# Antibody changes at a helical site on a pyridoxamine 5'-phosphate oxidase family protein

A binder at this site had to cover aromatic side chains lying among charges of both signs, burying the rings while leaving the charged groups access to water or a partner. The target was a bacterial pyridoxamine 5'-phosphate oxidase family protein, and the binder was an antibody Fv. All structures and binding changes described here came from computational prediction, not from experiment.

Target sequence: MTTRKGPWSPDQLERFLADTRVPMRLACNGASGHPVIASLWFLSLEDRLWCATQRSARIVSHLTRDPRCAFEIAEDRPPYHGVRGQGRVRIHDERGEPILRRLIERYLGGSDSDFARWLIARAEGETALSIEPRTLLSWDYRERMEGAA

Starting design: VH: EVQLQESGPSLVKPSQTLSLTCSVTGDSVTSPLRSWIRKFPGNKLEYMGYIYVIGNTAYHPSLKSRISITRDTSKNQYYLQLNSVTTEDTATYYCARNLFAYWGQGTSVTVSS VL: DIVLTQSPATLSVTPGDSVSLSCRASQSVKRILHWYQQKSHESPRLLIKYANELESGIPSRFSGSGSGTDFTLSINSVETEDFGMYFCQQSYTDHFTFGGGTKLEIK

The predicted pose of the binder on its target:
Amino acid sequence: MTTRKGPWSPDQLERFLADTRVPMRLACNGASGHPVIASLWFLSLEDRLWCATQRSARIVSHLTRDPRCAFEIAEDRPPYHGVRGQGRVRIHDERGEPILRRLIERYLGGSDSDFARWLIARAEGETALSIEPRTLLSWDYRERMEGAA
Amino acid sequence: EVQLQESGPSLVKPSQTLSLTCSVTGDSVTSPLRSWIRKFPGNKLEYMGYIYVIGNTAYHPSLKSRISITRDTSKNQYYLQLNSVTTEDTATYYCARNLFAYWGQGTSVTVSS
Amino acid sequence: DIVLTQSPATLSVTPGDSVSLSCRASQSVKRILHWYQQKSHESPRLLIKYANELESGIPSRFSGSGSGTDFTLSINSVETEDFGMYFCQQSYTDHFTFGGGTKLEIK
């Protein structure tokens, strides 16, 4: 069950997550006890947030040990709005390439660039991360920030 | 007309920090992948690391404790810092992008007492 | 780390000769291997990407082949401007590596 807070309805949250192209900031518990943070492309699918990364990435080892996470998806300039939350990550080795290809389309607009080609060429080593949200907090200061300049 | 140009000191003393700048024109510094490579005396190339489009970095394991690659989007520049240099860090340093289709001219750095 | 071993270390030829340069990887890099030329006092220049794709603006006398661990750069009828260093480089892993290079020199 997901606890929702802030001004956005479920439909507004879904629209924001579908429309935005800012990356997710994902935090997890590091081996030392200090939190670890990484920026990842994301998409909303099947009531989860999905990312892809190389299976060998350090964040995968951290999340394998402890699947608890926090995340934020928000604009970094005024007017500020976004969503943050906490949840649990599952690792899906079989979904790495399909999710990567969706993320390439979403963030790069296709697979024609040298960078997209490089990501696809390495897709065999990709794993997918799905985040089951436990909490979601929206905030939206767009109206309050009108005229603030 | 993408251009990359390295700048920084040509002589650094052992134990100091080497700091280099790559100035980018004709392209955004936040384009997909920005790299530092060096060539040692004897024509050996070493890939030092990169900074990725969303800000993540990857570094050569032998340099990981000493290297930092950062960027400043307002200046369209990215940077190399290499701490605690020794004479073995004497090399020509290059910045590069797009999986090395574009290289700077290179800057020669000598580490000497 | 993936070690790329290039052979021969030096190749002496007469202009007009056709040559092949070898790059062997310590483990499979699939086709994610690239070839560069570096002449004296110049920056490296990309010749071939992904084992066999000729970079735009590179003469058609250059070609590449191979996959997995064994790769070849071929130059059909060497010209005087082709003398210099040749490097292979893999980007299959996050820790990109270069081969030790092959020097192509005039006999």

Numbering runs sequentially along each chain rather than following an antibody scheme, and residues without a heavy-chain or light-chain label belong to the target. The site centred on a helical stretch bearing Asp114, Phe115, Arg117, Trp118, Ala121, Arg122 and Glu124, beside a patch formed by Pro23, Ser39, Leu40 and Trp41. Each mutant was built from and compared with the baseline, the best design up to that point.

## 1. Light-chain Glu53Trp/Phe96Arg

This pair was predicted to be strongly deleterious. In the starting design, light-chain Glu53 in CDR-L2 formed a salt bridge with Arg117, and light-chain Phe96 in CDR-L3 lay against Trp118. The mutant could not be placed reliably, so its contacts were unknown. Losing a charge partner and putting a charge at an aromatic contact were both plausible costs. The starting design remained the baseline.

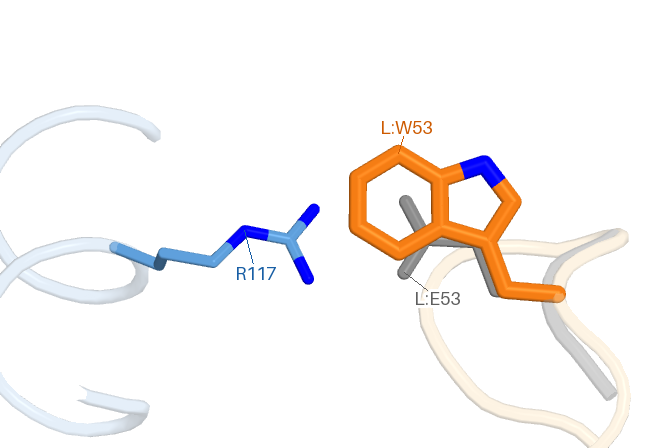
Light-chain Glu53Trp near Arg117, with the mutant overlaid on the earlier pose; close-ups show old side chains in gray, new ones in orange and target residues in blue. The close-ups each come from a single predicted structure, whose polar contacts are dashed; the text goes by what most predictions agree on, which may be fewer bonds.

## 2. Heavy-chain Pro32Glu/Ala101Ser

The prediction for these changes was beneficial, and the mutant became the baseline. Heavy-chain Pro32 in CDR-H1 had rested on Phe115. The glutamate instead hydrogen-bonded to that residue's backbone and lay against Asp114, despite their shared charge. Asp114 switched its salt bridge from light-chain Lys49 to heavy-chain Arg97, which may have offset the repulsion. Light-chain Ile32 also gained contact with Arg122, and light-chain Tyr50 with Ala121. Heavy-chain position 101 in CDR-H3 had no stable contact before or after, making the glutamate the likelier contributor, although the pair did not separate them.

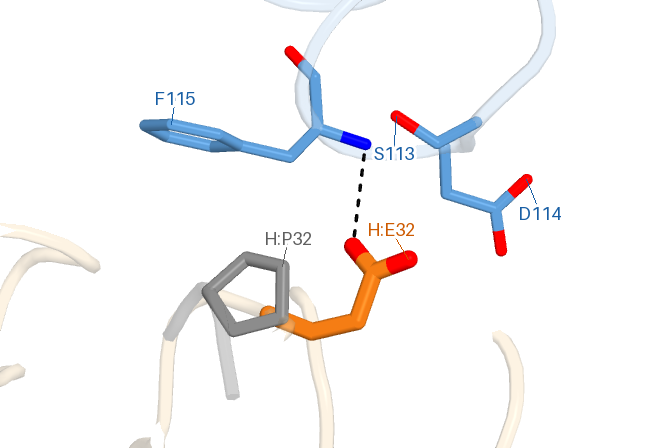
Heavy-chain Pro32Glu with Ser113, Asp114 and Phe115.

## 3. Heavy-chain Val53Thr/light-chain Asp94Leu

Together these changes were predicted to be deleterious and were not kept. In CDR-H2, the threonine preserved valine's contact with Phe115 and also reached Trp41. In CDR-L3, light-chain Asp94 had formed a salt bridge with Arg122, which the leucine only grazed. Losing that charge pair could explain the result, though a hydroxyl between aromatic rings might also have been costly.

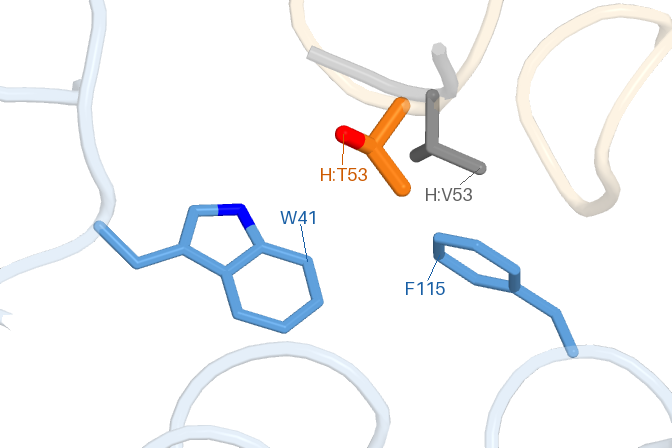
Heavy-chain Val53Thr with Trp41 and Phe115.

## 4. Light-chain Ser91Pro/Phe96Lys

A strongly deleterious effect was predicted for this CDR-L3 mutant, which was dropped. Proline kept the backbone hydrogen bond from light-chain Ser91 to Trp118 but replaced the serine's other hydrogen bond with packing. Lysine still lay against Trp118, as phenylalanine had. The contacts alone hardly explained so large a loss; a partly buried charge or a strained loop might have contributed.

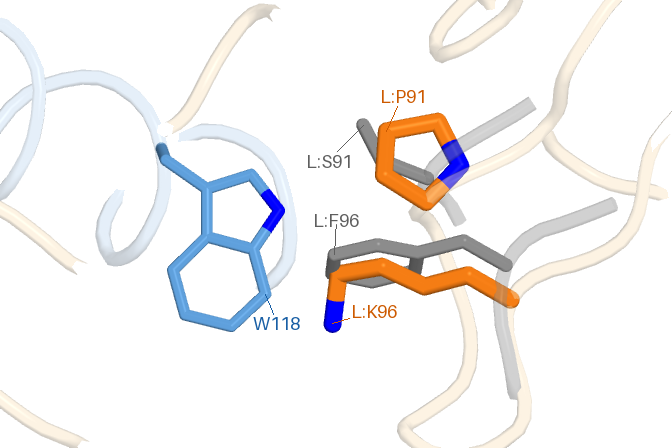
Light-chain Ser91Pro/Phe96Lys with Trp118.

## 5. Heavy-chain Tyr50Leu

This change was predicted to be neutral, leaving the baseline in place. Heavy-chain Tyr50 in CDR-H2 only brushed Trp118, and leucine made no lasting contact. The ring apparently contributed little from this distance.

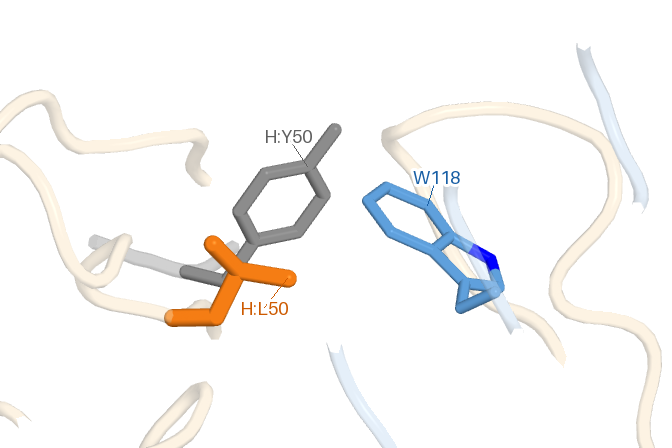
Heavy-chain Tyr50Leu with Trp118.

## 6. Light-chain Lys30Gly

The computed effect of this change was neutral, and it was not adopted. Light-chain Lys30 in CDR-L1 had formed a salt bridge with Glu124, whereas glycine made no stable contact. A salt bridge exposed to water often gains little over solvating its two charges separately, which may have been the case here.

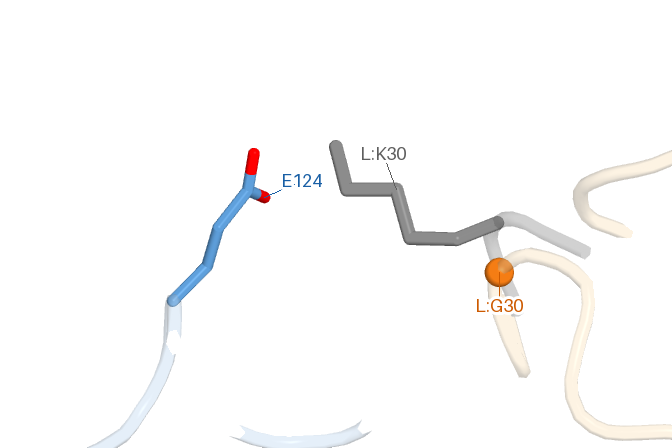
Light-chain Lys30Gly with Glu124.

## 7. Heavy-chain Leu33Tyr/light-chain Tyr92Asp

The combination was predicted to be deleterious and was set aside. The new tyrosine in CDR-H1 touched Phe115 and Trp118, as leucine had, and the aspartate in CDR-L3 kept the backbone hydrogen bond to Arg122. The salt bridge from light-chain Lys30 to Glu124 disappeared, but removing it had been neutral in mutant 6. The contacts therefore offered no clear explanation.

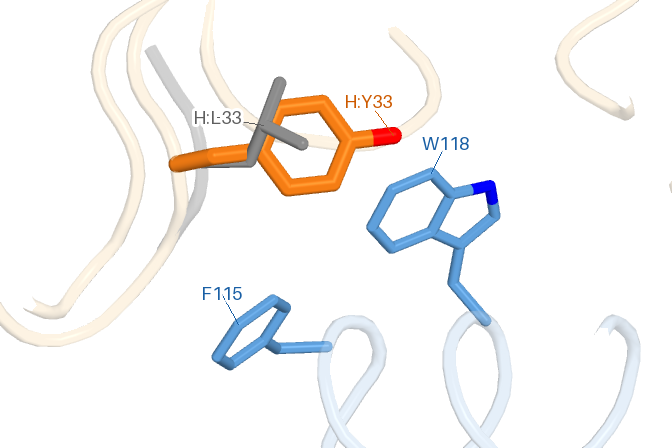
Heavy-chain Leu33Tyr with Phe115 and Trp118.

## 8. Heavy-chain Asn98Leu/Leu99Pro

These CDR-H3 changes were predicted to be beneficial, and both entered the baseline. Heavy-chain Asn98 had only skimmed Asp114 and Phe115, while heavy-chain Leu99 lay against Trp118. Afterwards, the leucine at heavy-chain position 98 covered Trp118 and the proline rested on Asp114, although light-chain Ser91 lost a hydrogen bond to Trp118. A better-placed nonpolar side chain and a stiffer loop could each have helped.

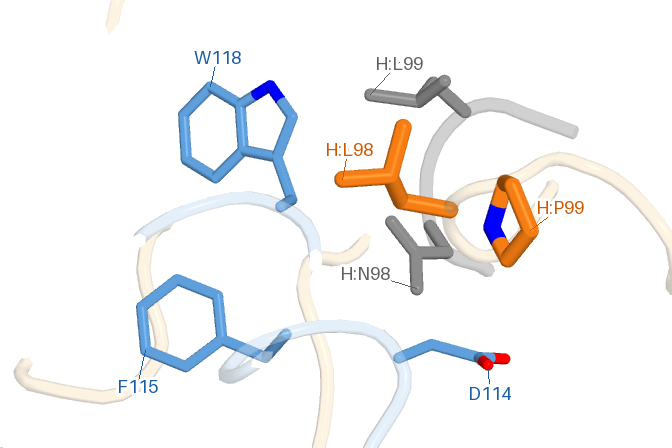
Heavy-chain Asn98Leu/Leu99Pro with Asp114, Phe115 and Trp118.

## 9. Heavy-chain Ser31Arg/light-chain Thr93Asn

This mutant came out neutral in the prediction and was not carried forward. Old and new side chains alike made only glancing contact, with Phe115 from CDR-H1 and with Arg122 from CDR-L3, suggesting peripheral positions. Heavy-chain Glu32 lost its packing on Asp114, and heavy-chain Ile54 its packing on Pro23, with no evident net cost.

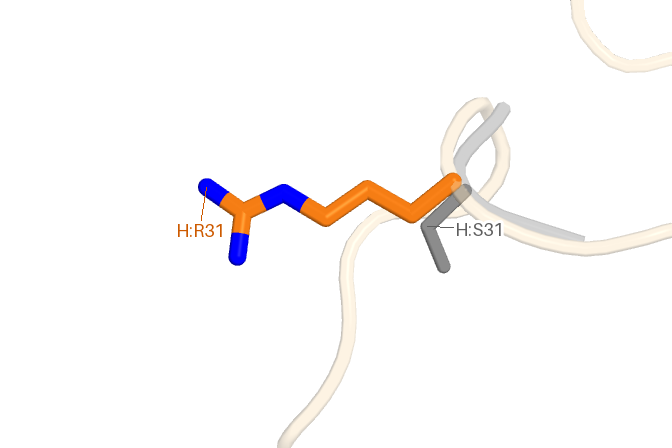
Heavy-chain Ser31Arg, with no target residue near enough to be drawn.

## 10. Light-chain Lys30Asn

Asparagine here was predicted to be neutral, so the lysine stayed. In this baseline, light-chain Lys30 was only marginally in contact with Glu124, and so was its replacement. Together with the glycine result, this suggested that the position needed no positive charge.

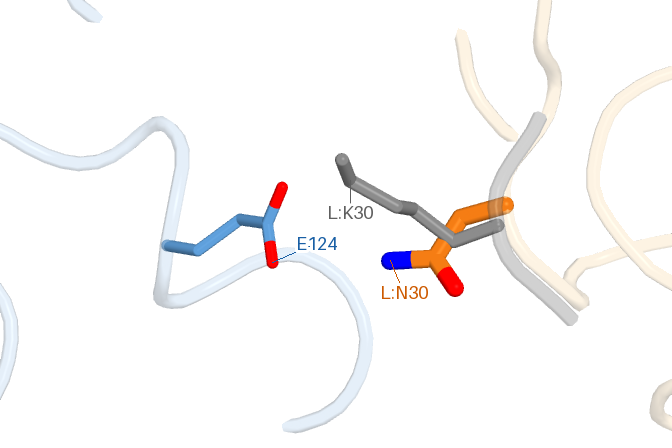
Light-chain Lys30Asn with Glu124.

## 11. Heavy-chain Glu32Pro/Leu98Asn

Restoring these two starting residues was predicted to be deleterious, and the baseline stood. Proline returned to Phe115 without the glutamate's hydrogen bond to its backbone, and asparagine lost leucine's contact with Trp118. Heavy-chain Pro99 took up packing on Trp118 and light-chain Lys49 regained its salt bridge to Asp114, evidently without making up the loss. At least one of the replaced residues thus seemed to matter, even with heavy-chain Pro99 and Ser101 present.

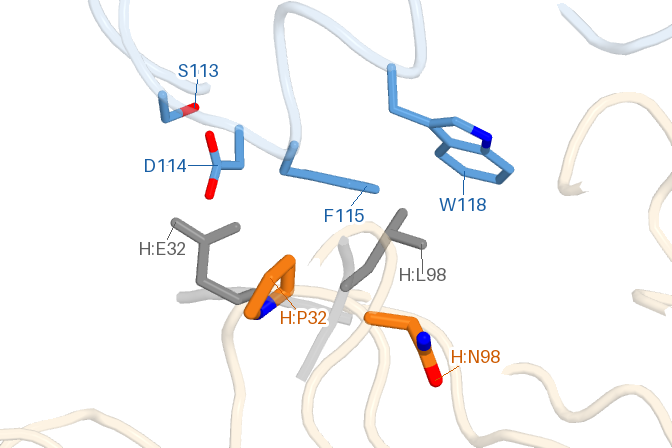
Heavy-chain Glu32Pro/Leu98Asn with Ser113, Asp114, Phe115 and Trp118.

## 12. Light-chain Ser91Phe/Phe96Ile

The model predicted a deleterious effect, and neither change was retained. The new phenylalanine kept the backbone hydrogen bond to Trp118 and added packing against it. The isoleucine, however, lost the contact that light-chain Phe96 had made with Trp118, and light-chain Ile32 came away from Arg122. A ring at one CDR-L3 position apparently could not stand in for a ring at the other.

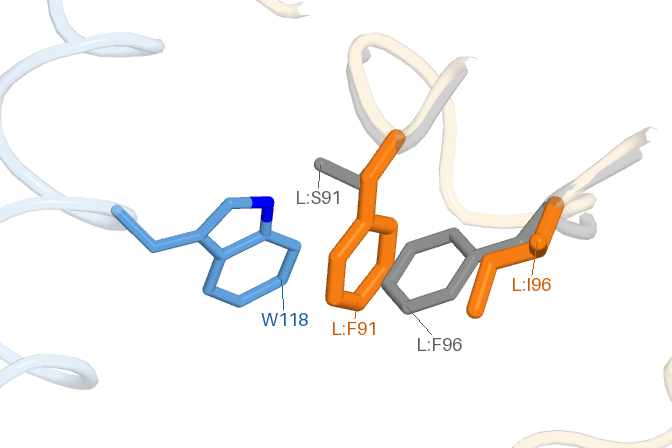
Light-chain Ser91Phe/Phe96Ile with Trp118.

## 13. Heavy-chain Glu32Arg

Reversing this charge was predicted to be strongly deleterious, and the glutamate was kept. Arginine might have seemed a natural partner for Asp114, but it only lay against Phe115. The hydrogen bond to the Phe115 backbone vanished, and Asp114 traded heavy-chain Arg97 for light-chain Lys49, as it had been paired in the starting design. Backbone NH groups near the start of a helix favor acceptors, which could explain why glutamate suited this spot while proline and arginine did not.

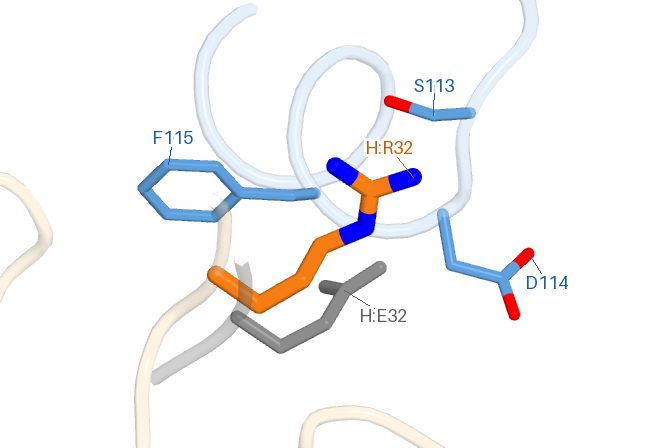
Heavy-chain Glu32Arg with Ser113, Asp114 and Phe115.

## 14. Heavy-chain Val53Trp

The predicted outcome was neutral, and valine remained. Tryptophan left Phe115 and reached Pro23, Leu40 and Trp41. Meanwhile, heavy-chain Leu33 lost contact with Phe115, heavy-chain Tyr52 with Trp118, and heavy-chain Ile54 with Leu40. The larger ring seemed to redistribute packing without improving it.

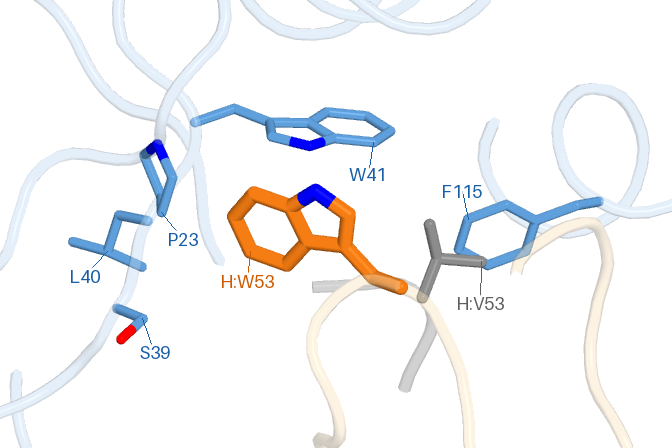
Heavy-chain Val53Trp with Pro23, Ser39, Leu40, Trp41 and Phe115.

## 15. Heavy-chain Asn56Glu/light-chain Thr93Ser

These changes were predicted to be neutral and were left out. In CDR-H2, glutamate preserved asparagine's hydrogen bond to the Ser39 backbone and added some packing there. In CDR-L3, serine grazed Arg122 just as threonine had. Both replacements apparently did much the same job as the originals.

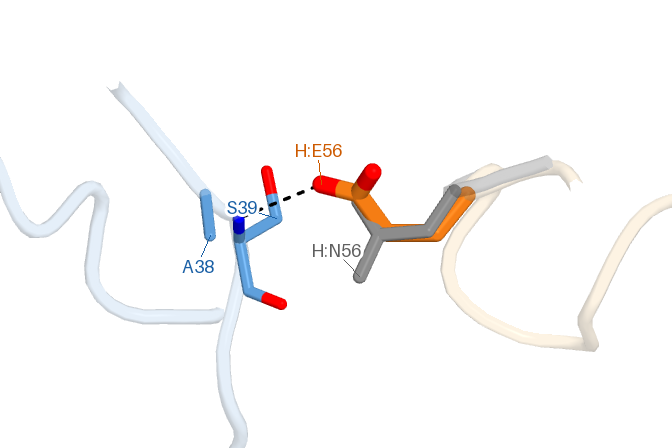
Heavy-chain Asn56Glu with Ala38 and Ser39.

## 16. Heavy-chain Leu98Arg

For this single change the prediction was strongly deleterious, so the baseline was unchanged. Leucine had covered Trp118, whereas arginine, like asparagine in mutant 11, found no stable contact. The position appeared to need a nonpolar side chain, and a charge next to heavy-chain Arg97 may have added to the cost.

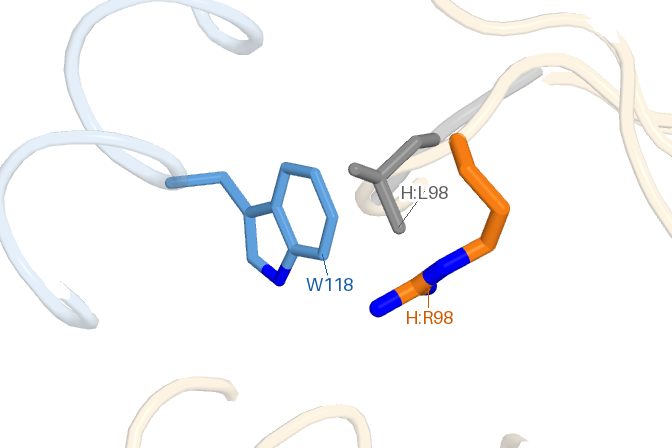
Heavy-chain Leu98Arg with Trp118.

## 17. Heavy-chain Tyr52Glu

This CDR-H2 change was predicted to be beneficial and was adopted. Tyrosine had lain against both Phe115 and Trp118, while glutamate touched only Phe115 and formed no new salt bridge or hydrogen bond. The contacts did not explain the gain; relief of crowding was one untested possibility.

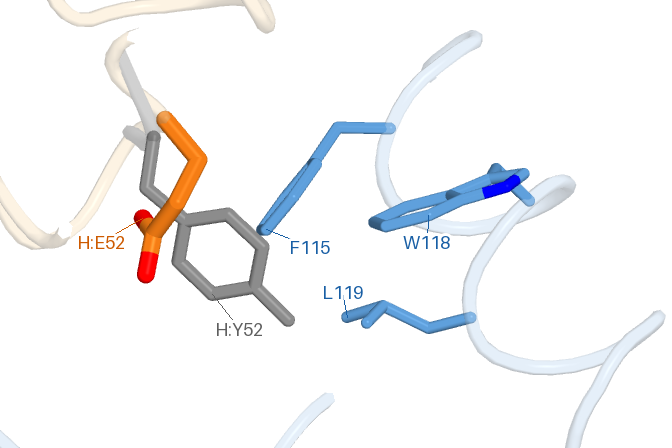
Heavy-chain Tyr52Glu with Phe115, Trp118 and Leu119.

## The resulting design

Mutant 17 was the best design overall, with a confidently modelled interface and a large predicted improvement over the start. It carried heavy-chain Pro32Glu/Tyr52Glu/Asn98Leu/Leu99Pro/Ala101Ser and an unchanged light-chain sequence.

Final design: VH: EVQLQESGPSLVKPSQTLSLTCSVTGDSVTSELRSWIRKFPGNKLEYMGYIEVIGNTAYHPSLKSRISITRDTSKNQYYLQLNSVTTEDTATYYCARLPFSYWGQGTSVTVSS VL: DIVLTQSPATLSVTPGDSVSLSCRASQSVKRILHWYQQKSHESPRLLIKYANELESGIPSRFSGSGSGTDFTLSINSVETEDFGMYFCQQSYTDHFTFGGGTKLEIK

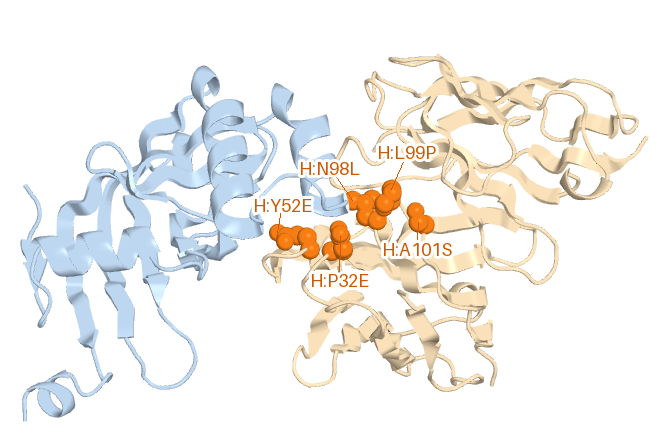
The whole final complex, with the target in pale blue, the binder in pale orange and side chains that differ from the start as orange spheres.

## What the predictions favored at this site

The predictions favored nonpolar cover for Phe115 and Trp118, supplied by heavy-chain Leu33, Val53 and Leu98 and light-chain Phe96. Every mutant that replaced light-chain Phe96 fared worse, although each carried a second change. Extra bulk was not itself rewarded: tryptophan at heavy-chain position 53 was neutral, and glutamate outperformed tyrosine at heavy-chain position 52.

Among polar contacts, the predictions favored an acceptor at heavy-chain position 32, where glutamate finally bonded to the backbone of both Asp114 and Phe115, with heavy-chain Arg97 pairing with Asp114. Acids at light-chain positions 53 and 94, facing Arg117 and Arg122, also appeared worth keeping, though neither was tested alone. Light-chain positions 30 and 93 and heavy-chain positions 31, 50 and 56 tolerated the replacements tried.

The clearest changes to avoid were arginines at heavy-chain positions 32 and 98 and, less certainly, a positive charge at light-chain position 96. Overall, the predictions favored satisfying the exposed helix backbone and keeping nonpolar side chains on Trp118 over adding positive charge near Asp114.